# Designing a minibinder against a DUF732 domain-containing protein

The target was a DUF732 domain-containing protein from Mycobacteriaceae, possibly just one domain of it. Its site consisted of helices and adjoining loops, presenting aromatic, small polar and charged side chains to a 94-residue helical minibinder. Nothing was measured in the lab: all structures and outcomes were computed.

Target sequence: MIAVTAPPVARADDASFVDTVHSWGFPQSAPNLVSTAESACYFLRRGRDPQQVLERIERYTRVEADLARQFFTLAIAEFCPQYSGVI

Starting binder: NDQRARIRRIIRIIRKILAVLYKKARILFRIVDRLRRIIRRLERKAAQGKATRADIRRLIRLTKRVKKLEDKLDGVHDAMFYLEKILRRLKARL

Folding the sequences together gives this model.
Amino acid sequence: MIAVTAPPVARADDASFVDTVHSWGFPQSAPNLVSTAESACYFLRRGRDPQQVLERIERYTRVEADLARQFFTLAIAEFCPQYSGVI
Amino acid sequence: NDQRARIRRIIRIIRKILAVLYKKARILFRIVDRLRRIIRRLERKAAQGKATRADIRRLIRLTKRVKKLEDKLDGVHDAMFYLEKILRRLKARL
């Protein structure tokens, strides 16, 4: 028996980003999650240490480190893919 | 009952505040992003040896302003996360 897979997540689409992050259990609203992802990209462009950007995400979201890293990785892929190697 | 009605009124107030915070974050982000582009242009001009003393003063002024706006953005995000947590707790009591 083959389980129905989740619909594909469209990259660079705010709605698909939010749907994915919600499926991981983040309870925040779409505008909050998008703003957090965009600010993460902004601080990377500023040259902030990626570890400090990740810690900012952990502080706000209060999720476990692995989940915060997962959020950060997706945020980079969707909003600032030029930084994919920094984490 | 009266307590549930009070909770619903508080929820409406928090949602209005959150709507303002969401807009403020978008505005702040667009402003800091625009200022950073100006700052990078001035930095390139300075690196080329073409920046005037007025350009350098503007670079310093804009850098200070960006830092203040980044601090404000952090405060807006702190408030968003806190109020959304409160909102979830209030909704659970209904």

Each variant was made from the running best, initially the starting binder, and compared with it. Mutations always refer to the binder.

## D74N

Binder Asp74, on the second helix, formed a salt bridge with target Arg56 and a backbone hydrogen bond with Tyr60. Modelled in complex with the target, the D74N variant was seemingly a far weaker binder. Asn74 kept the backbone bond but only hydrogen-bonded to Arg56, and packing on target Ser35 and Thr36 was lost elsewhere. The neutral amide was probably a poor substitute for a charged partner.

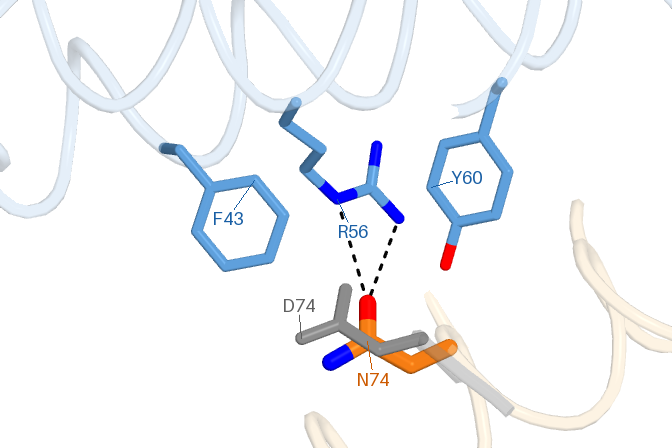
D74N near target Phe43, Arg56 and Tyr60, with the old side chain gray, the new one orange and target residues blue. Each close-up shows one of several predicted models, with close polar atoms joined by dashes; the text follows the consensus of the predictions, so the two can differ.

## R36Q

Binder Arg36, on the first helix, lay against target Tyr42 and Arg46, bringing two positive charges together. R36Q appeared in the model to enhance binding and became the running best. Gln36 kept both contacts and added a hydrogen bond to Tyr42, while binder Phe29 gained contact with target Ser35. Relief of charge repulsion likely helped.

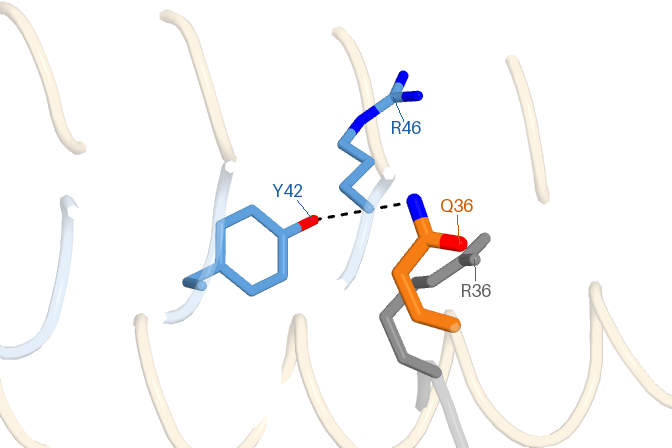
R36Q beside target Tyr42 and Arg46.

## D78W/M80Y/F81L

On the second helix, binder Asp78 paired with target Arg59 and touched Tyr60, Met80 touched target Asn32, and Phe81 covered target Gln28, Asn32, Thr36, Tyr60 and Thr61. Predicted binding strength for D78W/M80Y/F81L was far lower than for the running best. No reliable complex emerged, so the damage could not be traced to one mutation.

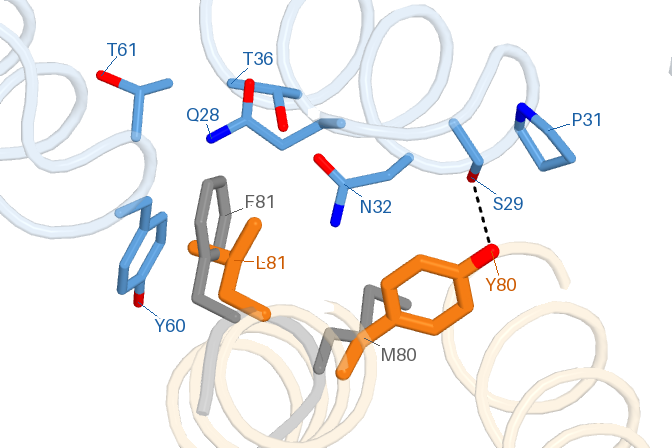
F81L and M80Y among target residues including Asn32, Thr36 and Tyr60.

## Q36E/E70Q/F81L

Binder Gln36 and Glu70 both hydrogen-bonded to target Tyr42. Glu70 also touched target Phe43 and formed a salt bridge with Arg46, while binder Phe81 covered the patch around target Tyr60. In the Q36E/E70Q/F81L variant, predicted recognition of the target was much poorer. Its placement was uncertain. Losing the charge at 70 or the ring at 81 could have mattered, but neither was isolated.

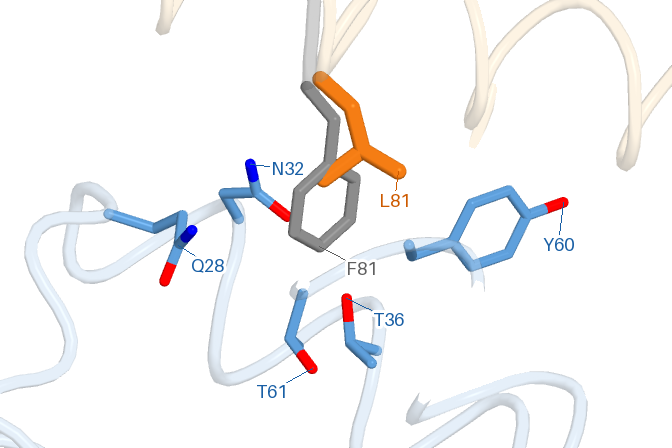
F81L, laid onto the earlier design's pose, with target Gln28, Asn32, Thr36, Tyr60 and Thr61.

## R40Y/L73M/E84K

Binder Arg40 grazed target Arg45, and Leu73 grazed target Ser39 and Arg56. Binder Glu84 hydrogen-bonded to target Asn32 and to both the side chain and backbone of Ser29. Carrying R40Y/L73M/E84K, the binder was expected to attach far less firmly. It found no dependable binding position. Lysine cannot accept hydrogen bonds as glutamate does, which made E84K a plausible but unproven cause.

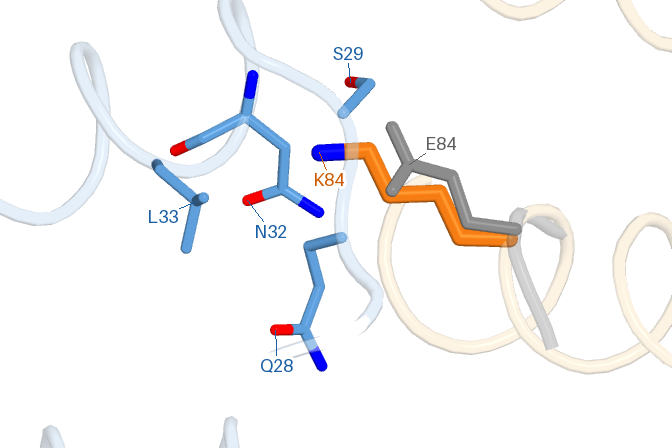
E84K, laid onto the earlier design's pose, with target Gln28, Ser29, Asn32 and Leu33.

## V66L

Binder Val66, on the second helix, only brushed target Tyr42 and Arg46. When V66L was introduced, predicted binding was essentially unchanged, and valine stayed. Leu66 reached Arg46, and binder Gln36 traded its hydrogen bond with Tyr42 for one with the target's Arg45 backbone. Binder Phe29 lost some packing, so gains and losses may have cancelled.

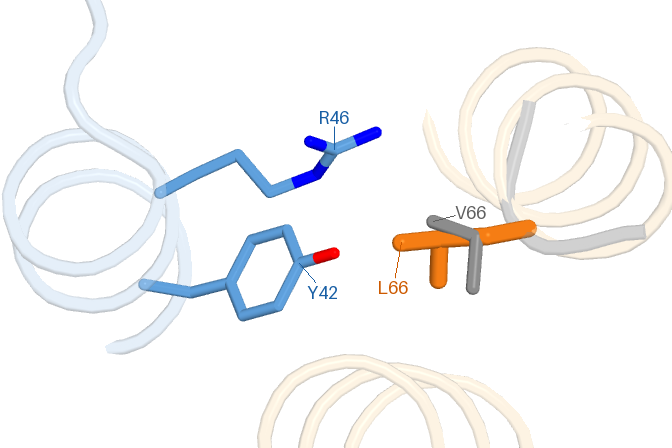
V66L beside target Tyr42 and Arg46.

## E70F

Binder Glu70 sat against target Tyr42, Phe43 and Arg46, hydrogen-bonding to the tyrosine and pairing with the arginine. The modelled E70F variant was seemingly a much weaker binder. Phe70 touched the same residues but made neither polar interaction, and binder Asp33 and Gln36 lost their bonds to target Arg45 and Tyr42, respectively. Despite its aromatic surroundings, this position apparently needed the carboxylate.

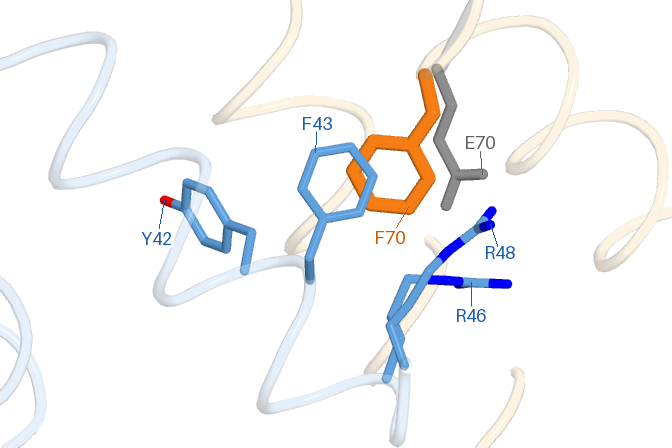
E70F with target Tyr42, Phe43, Arg46 and Arg48.

## D78T

Binder Asp78 formed a salt bridge with target Arg59 and rested on Tyr60. D78T appeared in the prediction to enhance binding and was carried forward. Thr78 gave up the salt bridge and made only glancing contact with Tyr60. Binder Phe81 shifted from target Gln28 toward Arg62, and binder Asp74 lost its hydrogen bonding to Tyr60. These contacts did not readily explain the gain.

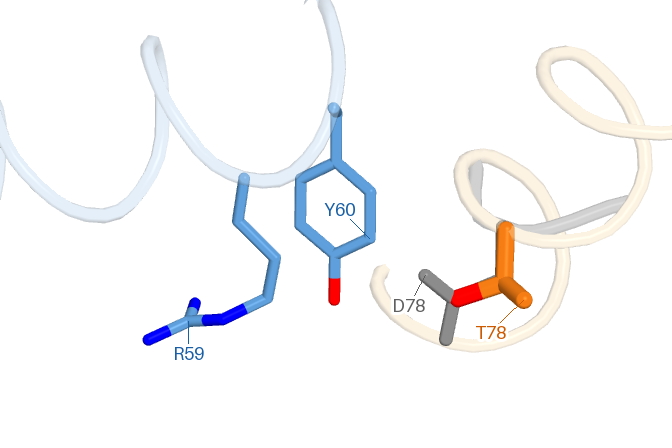
D78T beside target Arg59 and Tyr60.

## R26K

Binder Arg26, on the first helix, had no consistent target contact. Computed binding strength for R26K seemed level with the running best, and the mutation was not kept. Lys26 formed a salt bridge with target Glu38, but such a pair may add little where water competes for both charges.

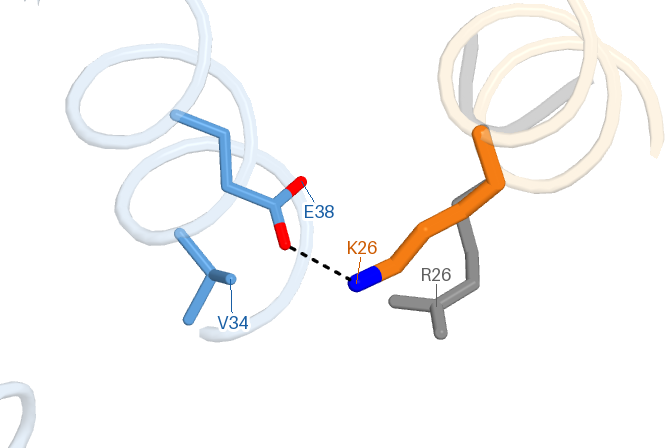
R26K near target Val34 and Glu38.

## H77L

Binder His77, on the second helix, hydrogen-bonded to target Ser35 and Arg56 and packed against Ser35 and Tyr60. In the H77L variant, modelled recognition of the target was poorer. Leu77 preserved the packing but could make no side-chain hydrogen bonds, and binder Phe81 moved back toward target Gln28 and Asn32. The imidazole's polar nitrogens probably contributed something that bulk alone could not.

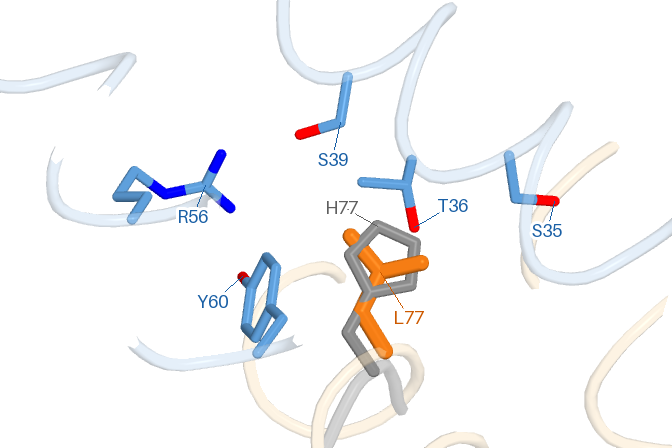
H77L among target Ser35, Thr36, Ser39, Arg56 and Tyr60.

## V66D/M80K/F81Q

Binder Val66 skimmed target Tyr42 and Arg46, Met80 lay on target Asn32, and Phe81 on target Arg62. With V66D/M80K/F81Q, the binder was predicted to attach far less firmly. The complex could not be modelled with confidence. Making these nonpolar side chains polar or charged may have removed useful packing, though their separate effects were unknown.

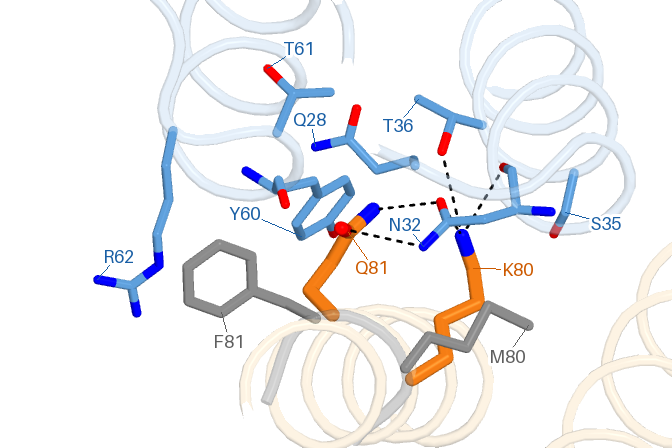
F81Q and M80K with target residues including Asn32, Tyr60 and Arg62.

## E70P

Binder Glu70 still bridged target Tyr42 and Arg46 and touched Phe43. When E70P was introduced, predicted binding was weakened. Pro70 packed against both aromatic rings, and binder Leu73 gained contact with target Ser39 and Phe43. As with phenylalanine, the missing hydrogen bond and salt bridge were the likely cost, and proline may also have strained the helix.

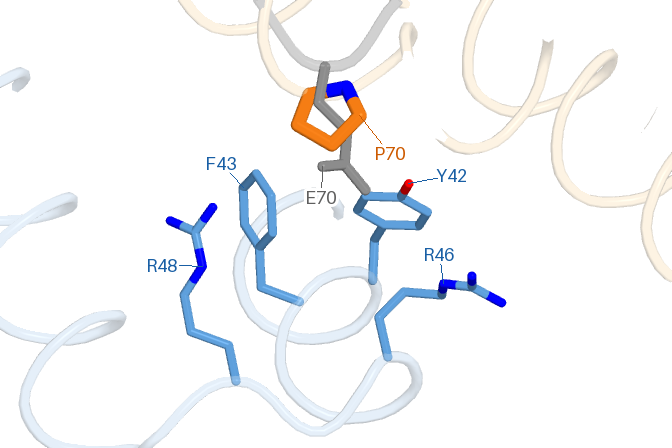
E70P with target Tyr42, Phe43, Arg46 and Arg48.

## Y22W

Binder Tyr22, on the first helix, hydrogen-bonded to target Ser29 and lay over Pro31. In the modelled complex, the Y22W variant was seemingly a far weaker binder. Trp22 stayed on Pro31 but lost the bond to Ser29. This suggested that a well-placed hydroxyl mattered more than a larger ring.

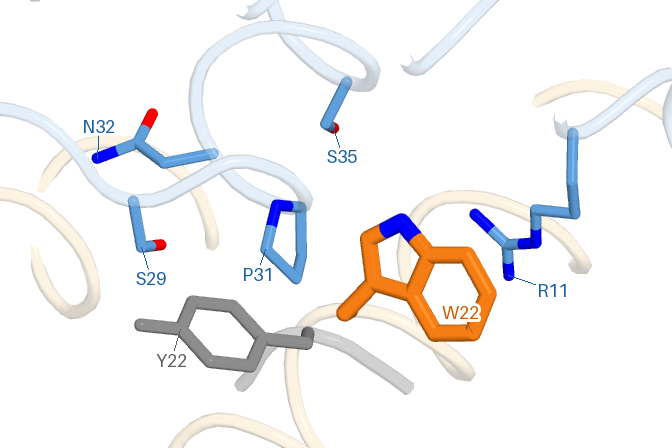
Y22W near target residues including Ser29, Pro31 and Asn32.

## K16R

Binder Lys16, on the first helix, made no lasting contact with the target. K16R appeared in the model to leave binding unaffected and was not adopted. Arg16 made no lasting contact either, consistent with a charge-preserving swap outside the interface.

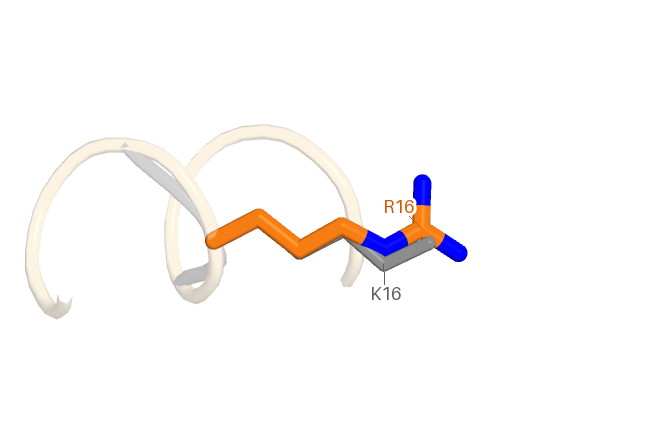
K16R, with no target residue close enough to be drawn.

## A25N

Binder Ala25, on the first helix, just reached target Ser35. Predicted binding strength for A25N was lower than for the running best. Asn25 hydrogen-bonded to Ser35, but binder Phe29 lost its contact with that serine and binder His77 lost its bond to target Arg56. Although other contacts formed, the larger side chain may have crowded a spot that suited alanine.

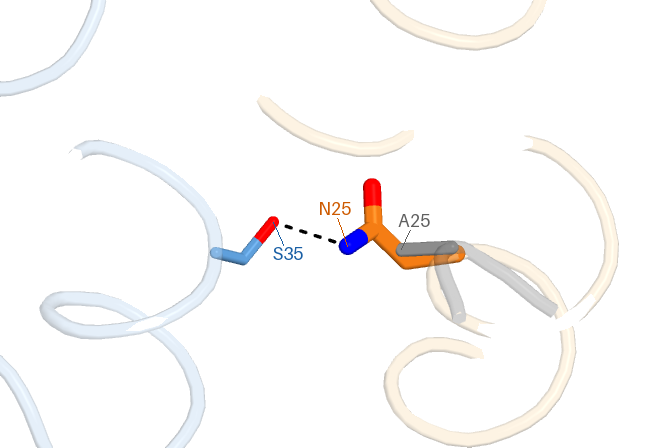
A25N beside target Ser35.

## R88K

Binder Arg88, late in the second helix, rested on target Pro27 in a loop. In the R88K variant, computed recognition of the target was poorer. Lys88 scarcely reached Pro27, and the bond between binder His77 and target Arg56 also disappeared. Since the charge was unchanged, arginine's length and flat guanidinium group probably made the better fit.

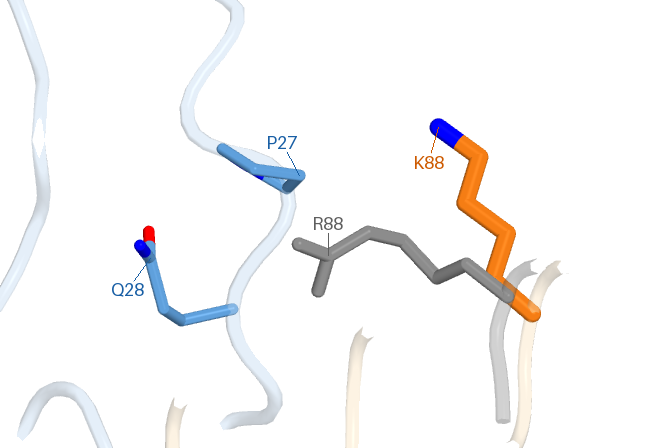
R88K beside target Pro27 and Gln28.

## F29I/V32M/D33M

On the first helix, binder Phe29 covered target Ser35, Glu38, Ser39 and Tyr42, Val32 touched Tyr42, and Asp33 formed a salt bridge with target Arg45. Carrying F29I/V32M/D33M, the binder was expected to attach more firmly, and this variant became the running best.

Ile29 kept the old contacts except Tyr42, which Met32 still touched. Met33 replaced the salt bridge with packing on target Cys41, Tyr42 and Arg45. Binder Gln36 stopped packing on Tyr42 and hydrogen-bonded to target Arg46 and the Arg45 backbone. Flexible nonpolar side chains may have fitted better around Tyr42, but no single mutation could be credited.

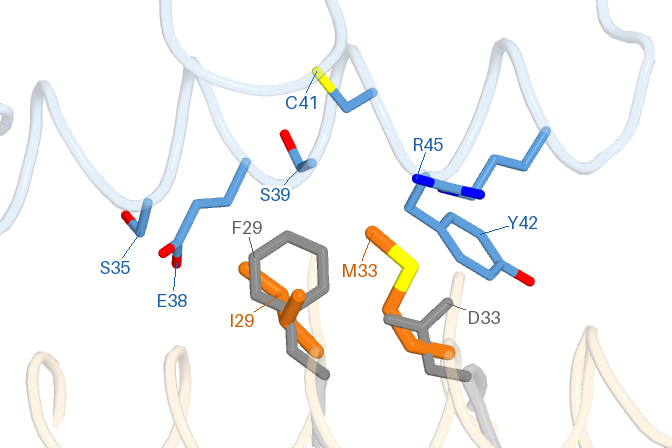
F29I and D33M with target Ser35, Glu38, Ser39, Cys41, Tyr42 and Arg45.

## T63E/F81N/E84L

On the second helix, binder Thr63 grazed target Arg46, Phe81 lay on target Arg62, and Glu84 hydrogen-bonded to target Ser29 and Asn32. When T63E/F81N/E84L was introduced, predicted binding was greatly weakened. Glu63 gained a salt bridge with Arg46 and Asn81 still touched Arg62, but Leu84 merely packed on target Gln28. The lost hydrogen bonds at 84 were a likely contributor, though not tested alone.

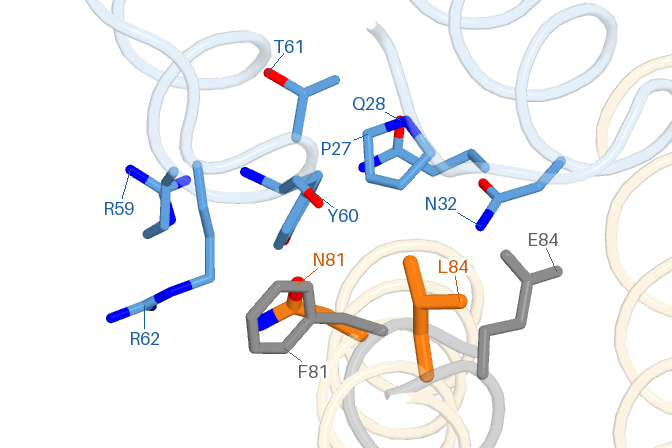
E84L and F81N with target residues including Gln28, Asn32 and Arg62.

## Y22H/R40F/E70W

Binder Tyr22 engaged target Ser29 and Pro31, Arg40 sat near the like charge of target Arg45, and Glu70 bonded to target Tyr42 and Arg46. Y22H/R40F/E70W appeared in the prediction to impair binding severely. No credible pose was obtained. Positions 22 and 70 had each proved sensitive alone, so changes there may have masked any benefit from removing Arg40.

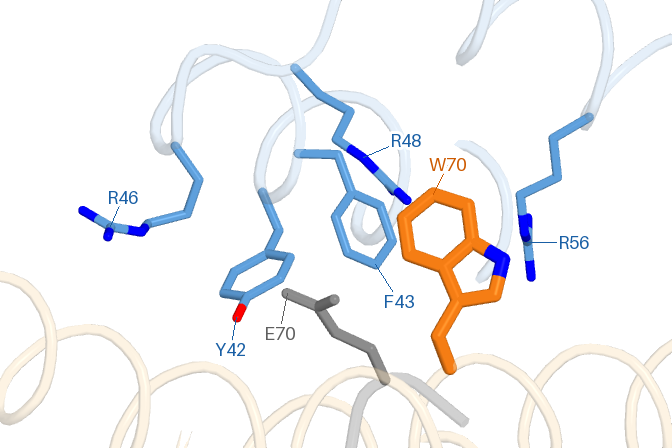
E70W with target Tyr42, Phe43, Arg46, Arg48 and Arg56.

## The final design

The best design overall carried F29I/V32M/D33M/R36Q/D78T. It was predicted to bind far better than the starting binder, with a confidently modelled interface.

Final sequence: NDQRARIRRIIRIIRKILAVLYKKARILIRIMMRLQRIIRRLERKAAQGKATRADIRRLIRLTKRVKKLEDKLDGVHTAMFYLEKILRRLKARL

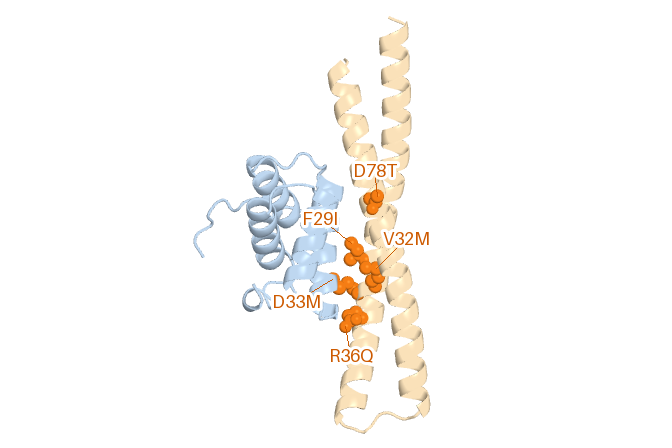
The final complex, with the target pale blue, the binder pale orange and side chains that differ from the start as orange spheres.

## What the predictions favor

The predictions favored carboxylates at binder positions 70 and 74, facing target Arg46 and Arg56. They also favored Tyr22 hydrogen-bonding to target Ser29, His77 bridging target Ser35 and Arg56, Arg88 resting on target Pro27, and a small residue at 25. Binder Glu84 and Phe81 also looked worth keeping, although they were only changed alongside other positions.

Around target Tyr42, the preferred arrangement was nonpolar Ile29, Met32 and Met33 as a set, with neutral Gln36 in place of a positive charge beside target Arg46. At binder position 78, threonine was preferred to aspartate.

The main thing to avoid was trading the polar interactions at 22, 70, 74 or 77 for packing or a weaker bond. Salt bridges were not all equal, however: those from binder positions 33 and 78 were dispensable, and a new one from 26 brought no predicted gain.